Q: What is the target?

A: A Paenibacillus protein containing a cyanophage baseplate Pam3 plug gp18 domain. Its site combines strands and loops, including both ends of the sequence shown.

Q: The binder is an antibody Fv, and these are the sequences.

Target: MYRLNINKAAVPYRFEVVIANVRYQWEIRYNDMFDFFTVDLSTGGEVLVVGEPLVYGSSLFQSMGDERFPRFTITPLDQSGIVETVTWGTLQETVFLEVEP

Starting binder: VH: EVQLVESGGGLVQPGGSLRLSCAASGFTFDLYSMSWVRQAPGKGLEWVASIKIKDGTTDYADSVKGRFTISADTSKNTAYLQMNSLRAEDTAVYYCARSDQLLHYFDLWGQGTLVTVSS VL: DIQMTQSPSSLSASVGDRVTITCRASQDIRLWLAWYQQKPGKAPKLLIYSADYLQSGVPSRFSGSGSGTDFTLTISSLQPEDFATYYCQQNRNYPLTFGQGTKVEIK

Backbone model:
Amino acid sequence: MYRLNINKAAVPYRFEVVIANVRYQWEIRYNDMFDFFTVDLSTGGEVLVVGEPLVYGSSLFQSMGDERFPRFTITPLDQSGIVETVTWGTLQETVFLEVEP
Amino acid sequence: EVQLVESGGGLVQPGGSLRLSCAASGFTFDLYSMSWVRQAPGKGLEWVASIKIKDGTTDYADSVKGRFTISADTSKNTAYLQMNSLRAEDTAVYYCARSDQLLHYFDLWGQGTLVTVSS
Amino acid sequence: DIQMTQSPSSLSASVGDRVTITCRASQDIRLWLAWYQQKPGKAPKLLIYSADYLQSGVPSRFSGSGSGTDFTLTISSLQPEDFATYYCQQNRNYPLTFGQGTKVEIK
């Protein structure tokens, strides 16, 4: 139900999002040669990850025991289950970044 | 200091109009959603309306659709609730509340402002 | 619409008691549930979000559990400041809906 919305037409770009009272900085990039997106994540000026790919069905920022990362899962998914790839043509069309506790 | 302050409540006759304001301070306003939640005297909590500040997306309870309008002015860090065609059952304390845009729980509330609709 | 039903509507308890309040959703809300505390004349205060995550600054005697349709708020040892009304709220779908409240009173 709840989604982190991306303006894919504006990539590369930076935006801020608050998750459970922690302010994160996201930078979204698109690789047009291989048709995929990546995310850089930072908080408080500290870089947490660089170049994390958006992969269908894989939760972002899986880092066991590192409390600096968001506690909640953010996963690229198509709720209909028909589309199983994250590409320019699918992101924000049928595949969305779904947020789950 | 992080806070929300409501204003604009008062006594109004049925069919009248009133505008509530919710002034926000101490946080980055457009990273959040703002909501109005009301509580009739001696009753529970009822969600009224929400707005995602960044994109302007709104949602309303069925009981107020077509009569109430939620809006925000980012230059003033203020959310508003325009209430038209007021009815006796709209009598309540109106709280503004903040949520992040992803999780939609209300982590900051104002003190509330009383709206009384009676003849 | 998702209806939220709390039980009991009220209870009387003594300081030191273990208090349990339940909340039932009319549809599966997975973990999209919050608990609030409200004292007379005051705004609600967030206690628990996402069913079992304790909000910052909330005493550890408060805990939440459950998933799907059945949820529980527990106060492990009731303190004088805990006499209040407690509300659950689902935030999976609009309209956002609250339980009717549970008033916890001094015995």

How should I read the answers?

A: Structures and binding effects are computed estimates, untested by experiment. Binder residues carry HC (heavy chain) or LC (light chain), and all others are the target's. Numbering is sequential along each chain. Each variant is built on and compared with the incumbent, the best design so far.

Q: LC Arg30 forms a salt bridge with Glu100, and the LC Asn91 backbone hydrogen-bonds to Tyr2. Do LC Arg30Tyr and LC Asn91Asp make a weaker binder?

A: Yes, far weaker in prediction, with no reliable pose. Removing a positive charge and adding a negative one may suit the acidic Glu100 poorly.

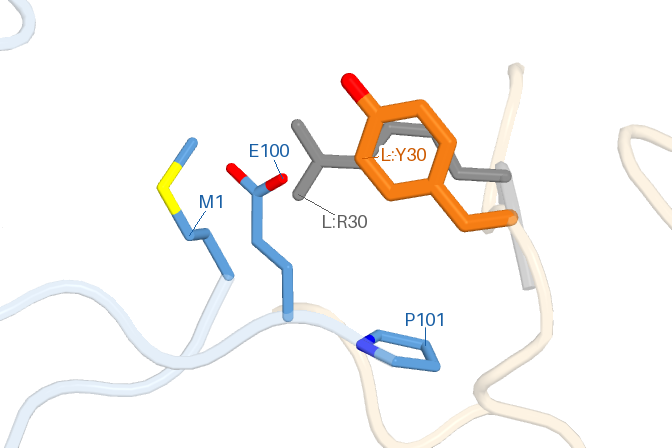
LC Arg30Tyr near target Met1, Glu100 and Pro101, with the old side chain gray, the new orange and the target blue. These views use one predicted model apiece and draw its polar contacts as dashes; the discussion ignores those that don't recur across predictions.

Q: HC Leu31 touches Glu16, Val18 and Arg23; HC Leu102 touches Leu4, Val17, Ile19 and Val99; HC Leu103 touches Ala20 and Phe72. How would binding shift with HC Leu31Ile, Leu102Met and Leu103Val?

A: It is predicted to weaken greatly, and the binder finds no convincing placement. All three remain hydrophobic, so shape may matter.

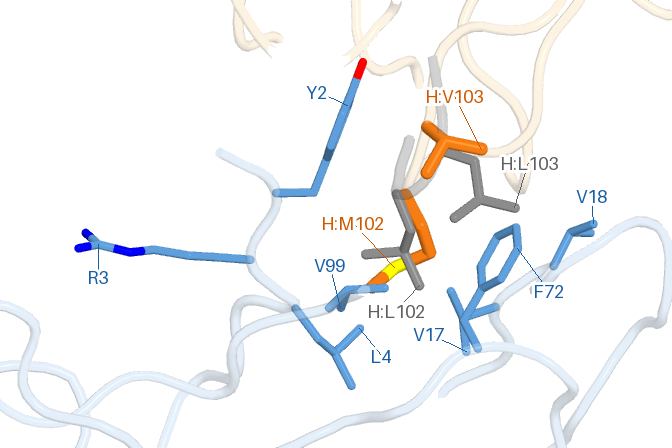
HC Leu102Met and Leu103Val near target Tyr2, Leu4, Val17, Phe72 and Val99.

Q: HC Tyr32 rests on Val18, HC Asp107 grazes Asn21, and LC Leu96 grazes Tyr2. Is the effect of HC Tyr32Arg, HC Asp107Thr and LC Leu96Ser positive, negative or null?

A: Strongly negative for predicted affinity, leaving the pose uncertain. Charged or polar replacements may sacrifice hydrophobic packing.

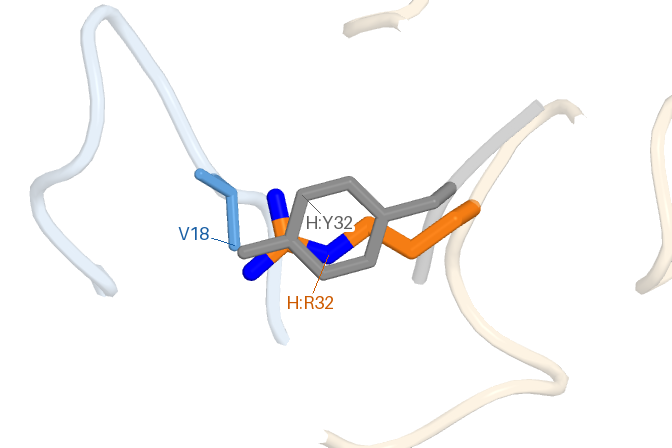
HC Tyr32Arg beside target Val18, with the variant overlaid on the earlier pose.

Q: HC Lys52 has no stable contact, and LC Leu96 only brushes Tyr2. How does HC Lys52Asn with LC Leu96Phe fare?

A: Better in the model, and it becomes the incumbent. LC Phe96 packs against Tyr2, while HC Asn52 stays out of contact and LC Tyr49 and Ser50 leave Phe72. The larger aromatic ring plausibly fills a gap, though neither change is isolated.

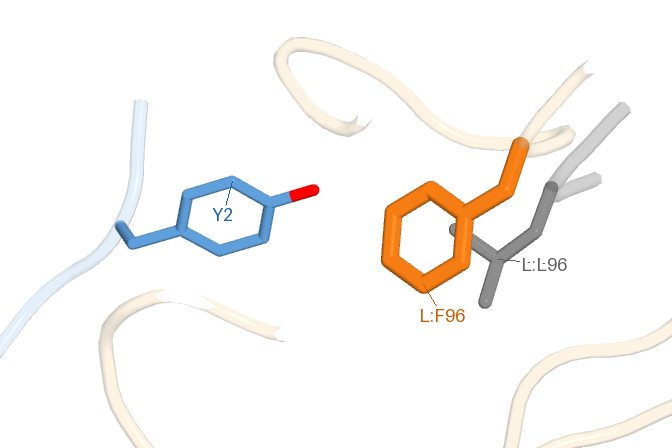
LC Leu96Phe beside target Tyr2.

Q: HC Asp55 makes no lasting contact, and HC Leu103 now touches Ile19, Ala20 and Phe72. Is HC Asp55Asn with HC Leu103Tyr a downgrade?

A: Yes, a predicted downgrade. HC Tyr103 trades Ala20 for Val99, HC Asn55 remains uninvolved, and HC Arg98 gains a hydrogen bond to Asn21. Tyrosine may fit this hydrophobic patch less well than leucine.

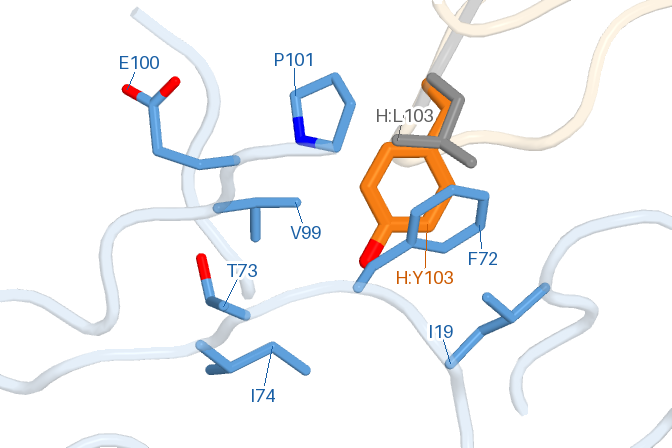
HC Leu103Tyr near target Ile19, Phe72, Val99 and Pro101.

Q: HC Tyr105 skims Ala20 and Asn21, and LC Asn91 bonds to Tyr2 through its backbone. Evaluate HC Tyr105Trp with LC Asn91Leu.

A: There is no discernible effect on predicted affinity, so the incumbent stays. HC Trp105 reaches Pro101, and LC Leu91 keeps the backbone bond. An added contact need not mean a net gain.

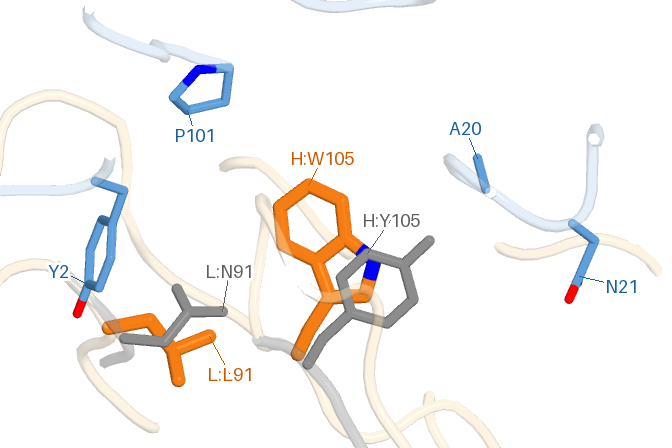
HC Tyr105Trp and LC Asn91Leu near target Tyr2, Ala20, Asn21 and Pro101.

Q: HC Met34 has no regular contact, HC Tyr105 skims Ala20 and Asn21, and LC Tyr53 lies against Arg71. Do HC Met34Ile, HC Tyr105Phe and LC Tyr53Gln weaken binding?

A: No, predicted binding strengthens, and all three carry forward. LC Gln53 hydrogen-bonds to Arg71, while neither HC replacement steadily touches the target. An amide suits arginine's hydrogen-bond donors, but the HC changes could contribute indirectly.

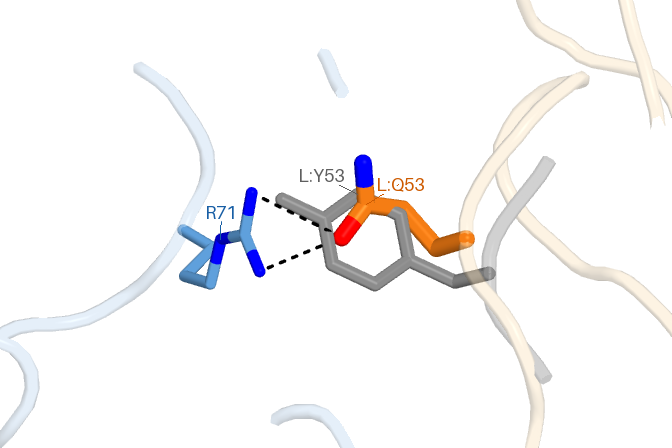
LC Tyr53Gln beside target Arg71.

Q: HC Leu31 covers Glu16, Val18 and Arg23, while HC Arg98 and Asp107 graze Asn21. How would binding shift with HC Leu31Tyr, Arg98Thr and Asp107Asn?

A: The model expects it to weaken. HC Asn107 packs against and hydrogen-bonds to Asn21, but HC Tyr31 loses Val18, HC Thr98 loses touch, and HC Thr28 drops its hydrogen bond to Arg23. Those losses may outweigh the gain.

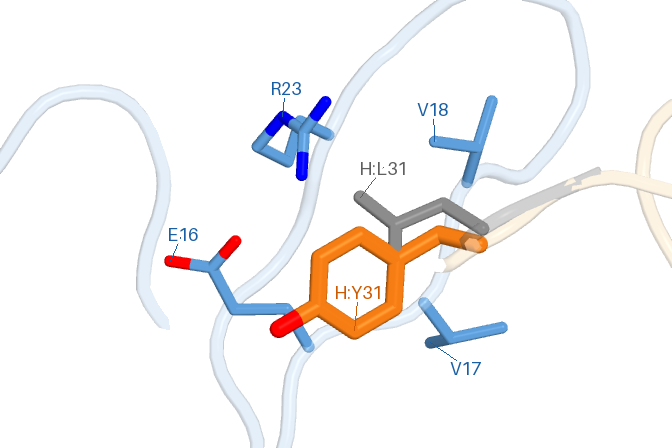
HC Leu31Tyr near target Glu16, Val17, Val18 and Arg23.

Q: LC Asn91 has its backbone bond to Tyr2. Is the effect of LC Asn91Thr alone positive, negative or null?

A: Positive for predicted affinity, making this the incumbent. The bond persists and HC Leu102 loses Val17, so the contacts do not explain the gain.

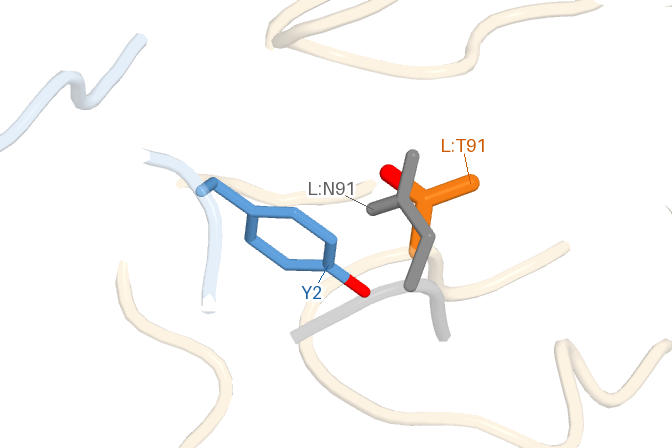
LC Asn91Thr beside target Tyr2.

Q: LC Leu31 sits against Pro101. How does LC Leu31Met fare?

A: Worse, by prediction. Methionine still touches Pro101, so the contacts give no reason. Leucine's shape may simply fit better.

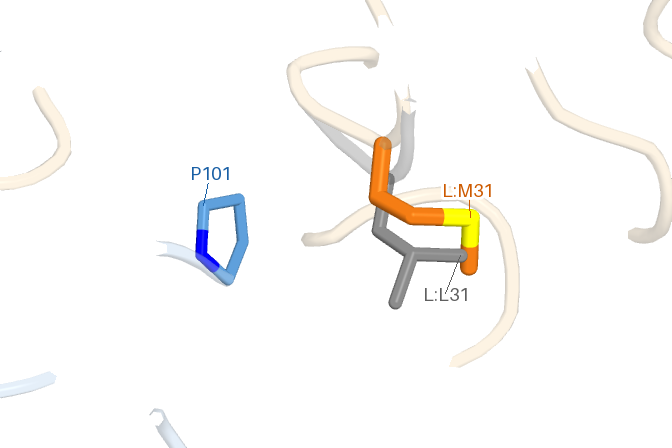
LC Leu31Met beside target Pro101.

Q: HC Leu103 now touches Ile19, Ala20, Glu100 and Pro101, and LC Arg30 pairs with Glu100. Is HC Leu103Met with LC Arg30His a downgrade?

A: Yes, a large one in the model. HC Met103 touches only Phe72 and Pro101, LC His30 offers Glu100 a hydrogen bond in place of the salt bridge, and HC Asp100 leaves Ile19. Reduced packing and the loss of a full charge could both matter.

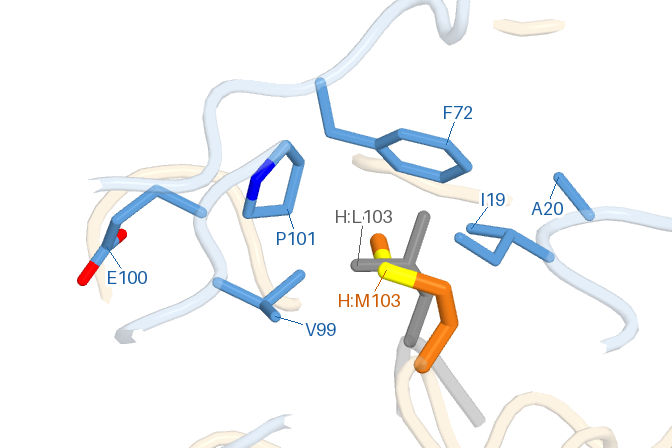
HC Leu103Met near target Ile19, Ala20, Phe72, Glu100 and Pro101.

Q: HC Tyr32 rests on Val18, LC Tyr49 on Ala20, and the LC Thr91 backbone bonds to Tyr2. Evaluate HC Tyr32Ile, LC Tyr49Asn and LC Thr91Ile.

A: Predicted affinity decreases sharply. LC Ile91 keeps the bond and LC Asn49 hydrogen-bonds to Arg71, but Val18 and Ala20 lose their tyrosine partners. Arg23 exchanges HC Thr28 and Leu31 for a salt bridge with HC Asp30, which also sits near the like-charged Glu16. The new polar contacts apparently cannot replace the lost packing.

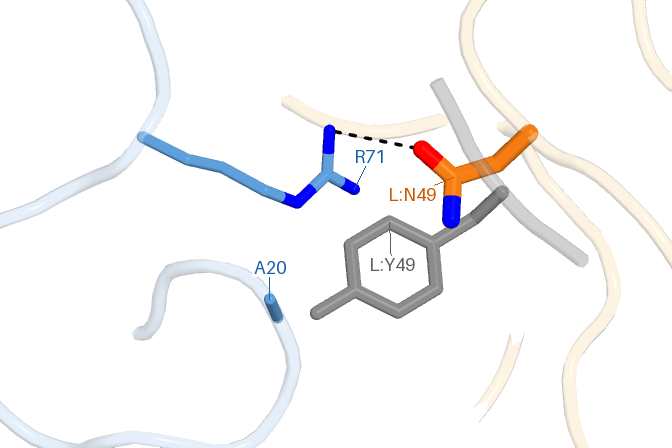
LC Tyr49Asn near target Ala20 and Arg71.

Q: HC His104 packs against Tyr2, to which the LC Thr91 and Arg92 backbones hydrogen-bond. Do HC His104Leu, LC Thr91Val and LC Arg92Trp weaken binding?

A: Yes, greatly, according to the prediction. HC Leu104 hardly reaches Tyr2 and both bonds to it disappear. LC Trp92 instead packs against Met1 and bonds to its backbone, and contacts shift elsewhere. Loosening the hold on Tyr2 is a likely cause.

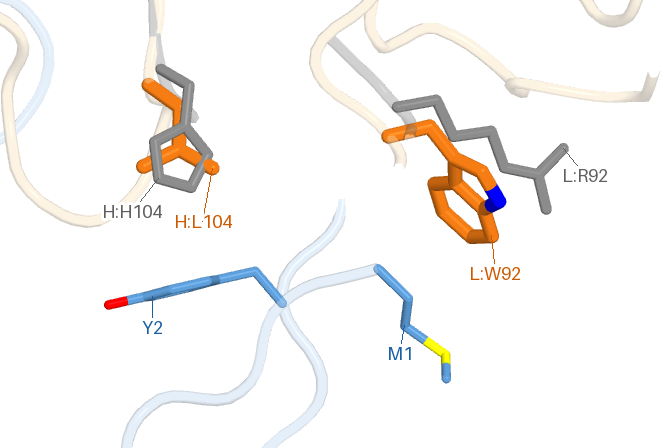
LC Arg92Trp and HC His104Leu near target Met1 and Tyr2.

Q: HC Leu103 spans Ile19, Ala20, Glu100 and Pro101, and LC Leu31 also meets Pro101. How would binding shift with HC Leu103Val and LC Leu31Phe?

A: It is expected to weaken greatly. Both replacements touch Phe72 instead, and LC Trp32 loses Val99 and Pro101. Shortening one side chain and enlarging the other may disrupt their fit around the target's tail.

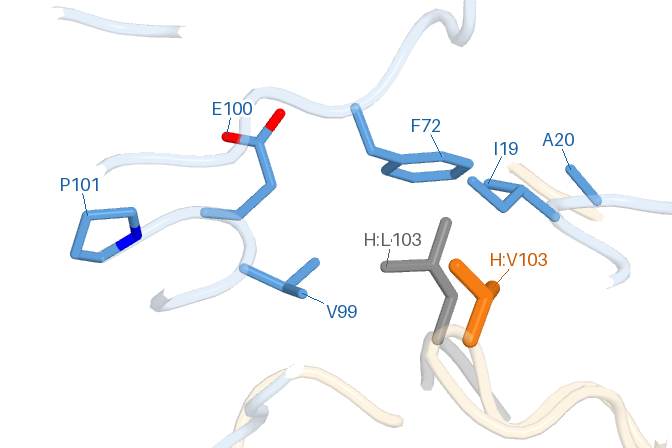
HC Leu103Val near target Ile19, Ala20, Phe72, Glu100 and Pro101.

Q: HC Leu31 covers Glu16, Val18 and Arg23, HC His104 meets Tyr2, and LC Gln55 hydrogen-bonds to Asn21. Is the effect of HC Leu31Thr, HC His104Trp and LC Gln55Leu positive, negative or null?

A: Strongly negative for predicted affinity. HC Trp104 still meets Tyr2, but HC Thr31 touches only Arg23, hydrogen-bonding to it as HC Thr28 lets go. LC Leu55 has no amide for Asn21. Lost strand coverage and that missing bond may both contribute.

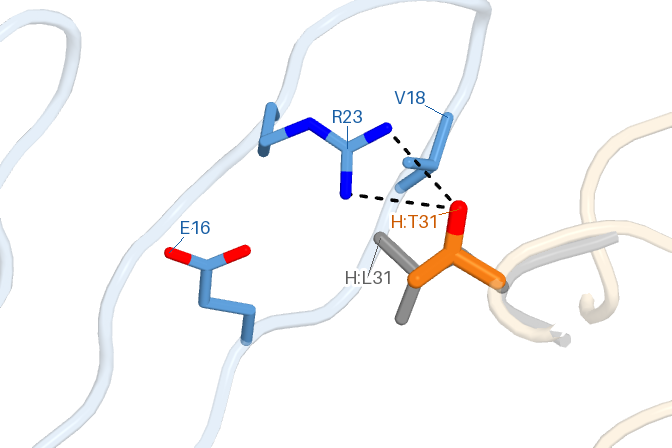
HC Leu31Thr near target Glu16, Val18 and Arg23.

Q: Which design is best overall?

A: The one combining HC Met34Ile, Lys52Asn and Tyr105Phe with LC Tyr53Gln, Asn91Thr and Leu96Phe. It is predicted to bind far better than the start, with a confidently modelled interface.

Final binder: VH: EVQLVESGGGLVQPGGSLRLSCAASGFTFDLYSISWVRQAPGKGLEWVASINIKDGTTDYADSVKGRFTISADTSKNTAYLQMNSLRAEDTAVYYCARSDQLLHFFDLWGQGTLVTVSS VL: DIQMTQSPSSLSASVGDRVTITCRASQDIRLWLAWYQQKPGKAPKLLIYSADQLQSGVPSRFSGSGSGTDFTLTISSLQPEDFATYYCQQTRNYPFTFGQGTKVEIK

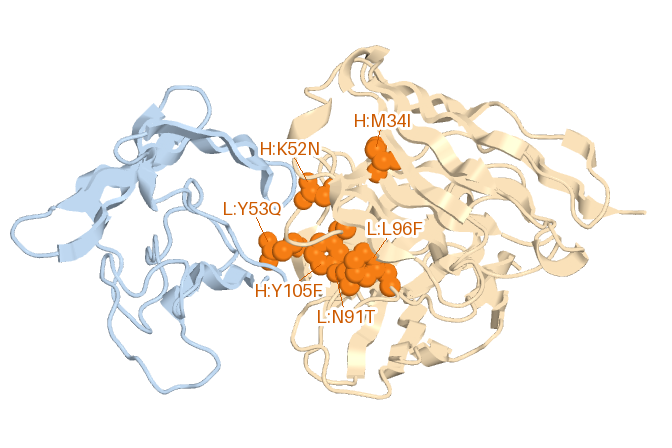
The final complex, with the target pale blue, the binder pale orange and the changed side chains as orange spheres.

Q: What does this target want from a binder?

A: The predictions favor a hydrophobic center: HC Leu102 against Leu4, Ile19 and Val99, and HC Leu103 between Ile19, Ala20 and the tail. HC Leu31 and Tyr32 cover Val18, LC Tyr49 meets Ala20, and LC Leu31 and Trp32 hold Pro101. Tyr2 takes rings such as HC His104 and LC Trp32, plus backbone bonds from LC Thr91 and Arg92. LC Phe96 may help there too.

Around that center, they favor matched polar partners: a positive LC Arg30 for Glu100, glutamines at LC 53 and 55 for Arg71 and Asn21, and HC Thr28 for Arg23.

They disfavor replacing the interface leucines, even with other hydrophobic residues, removing the charge at LC 30, or trading established packing for new hydrogen bonds. Only LC Asn91Thr and LC Leu31Met appear alone, so the other preferences are inferences from combined changes and modelled contacts.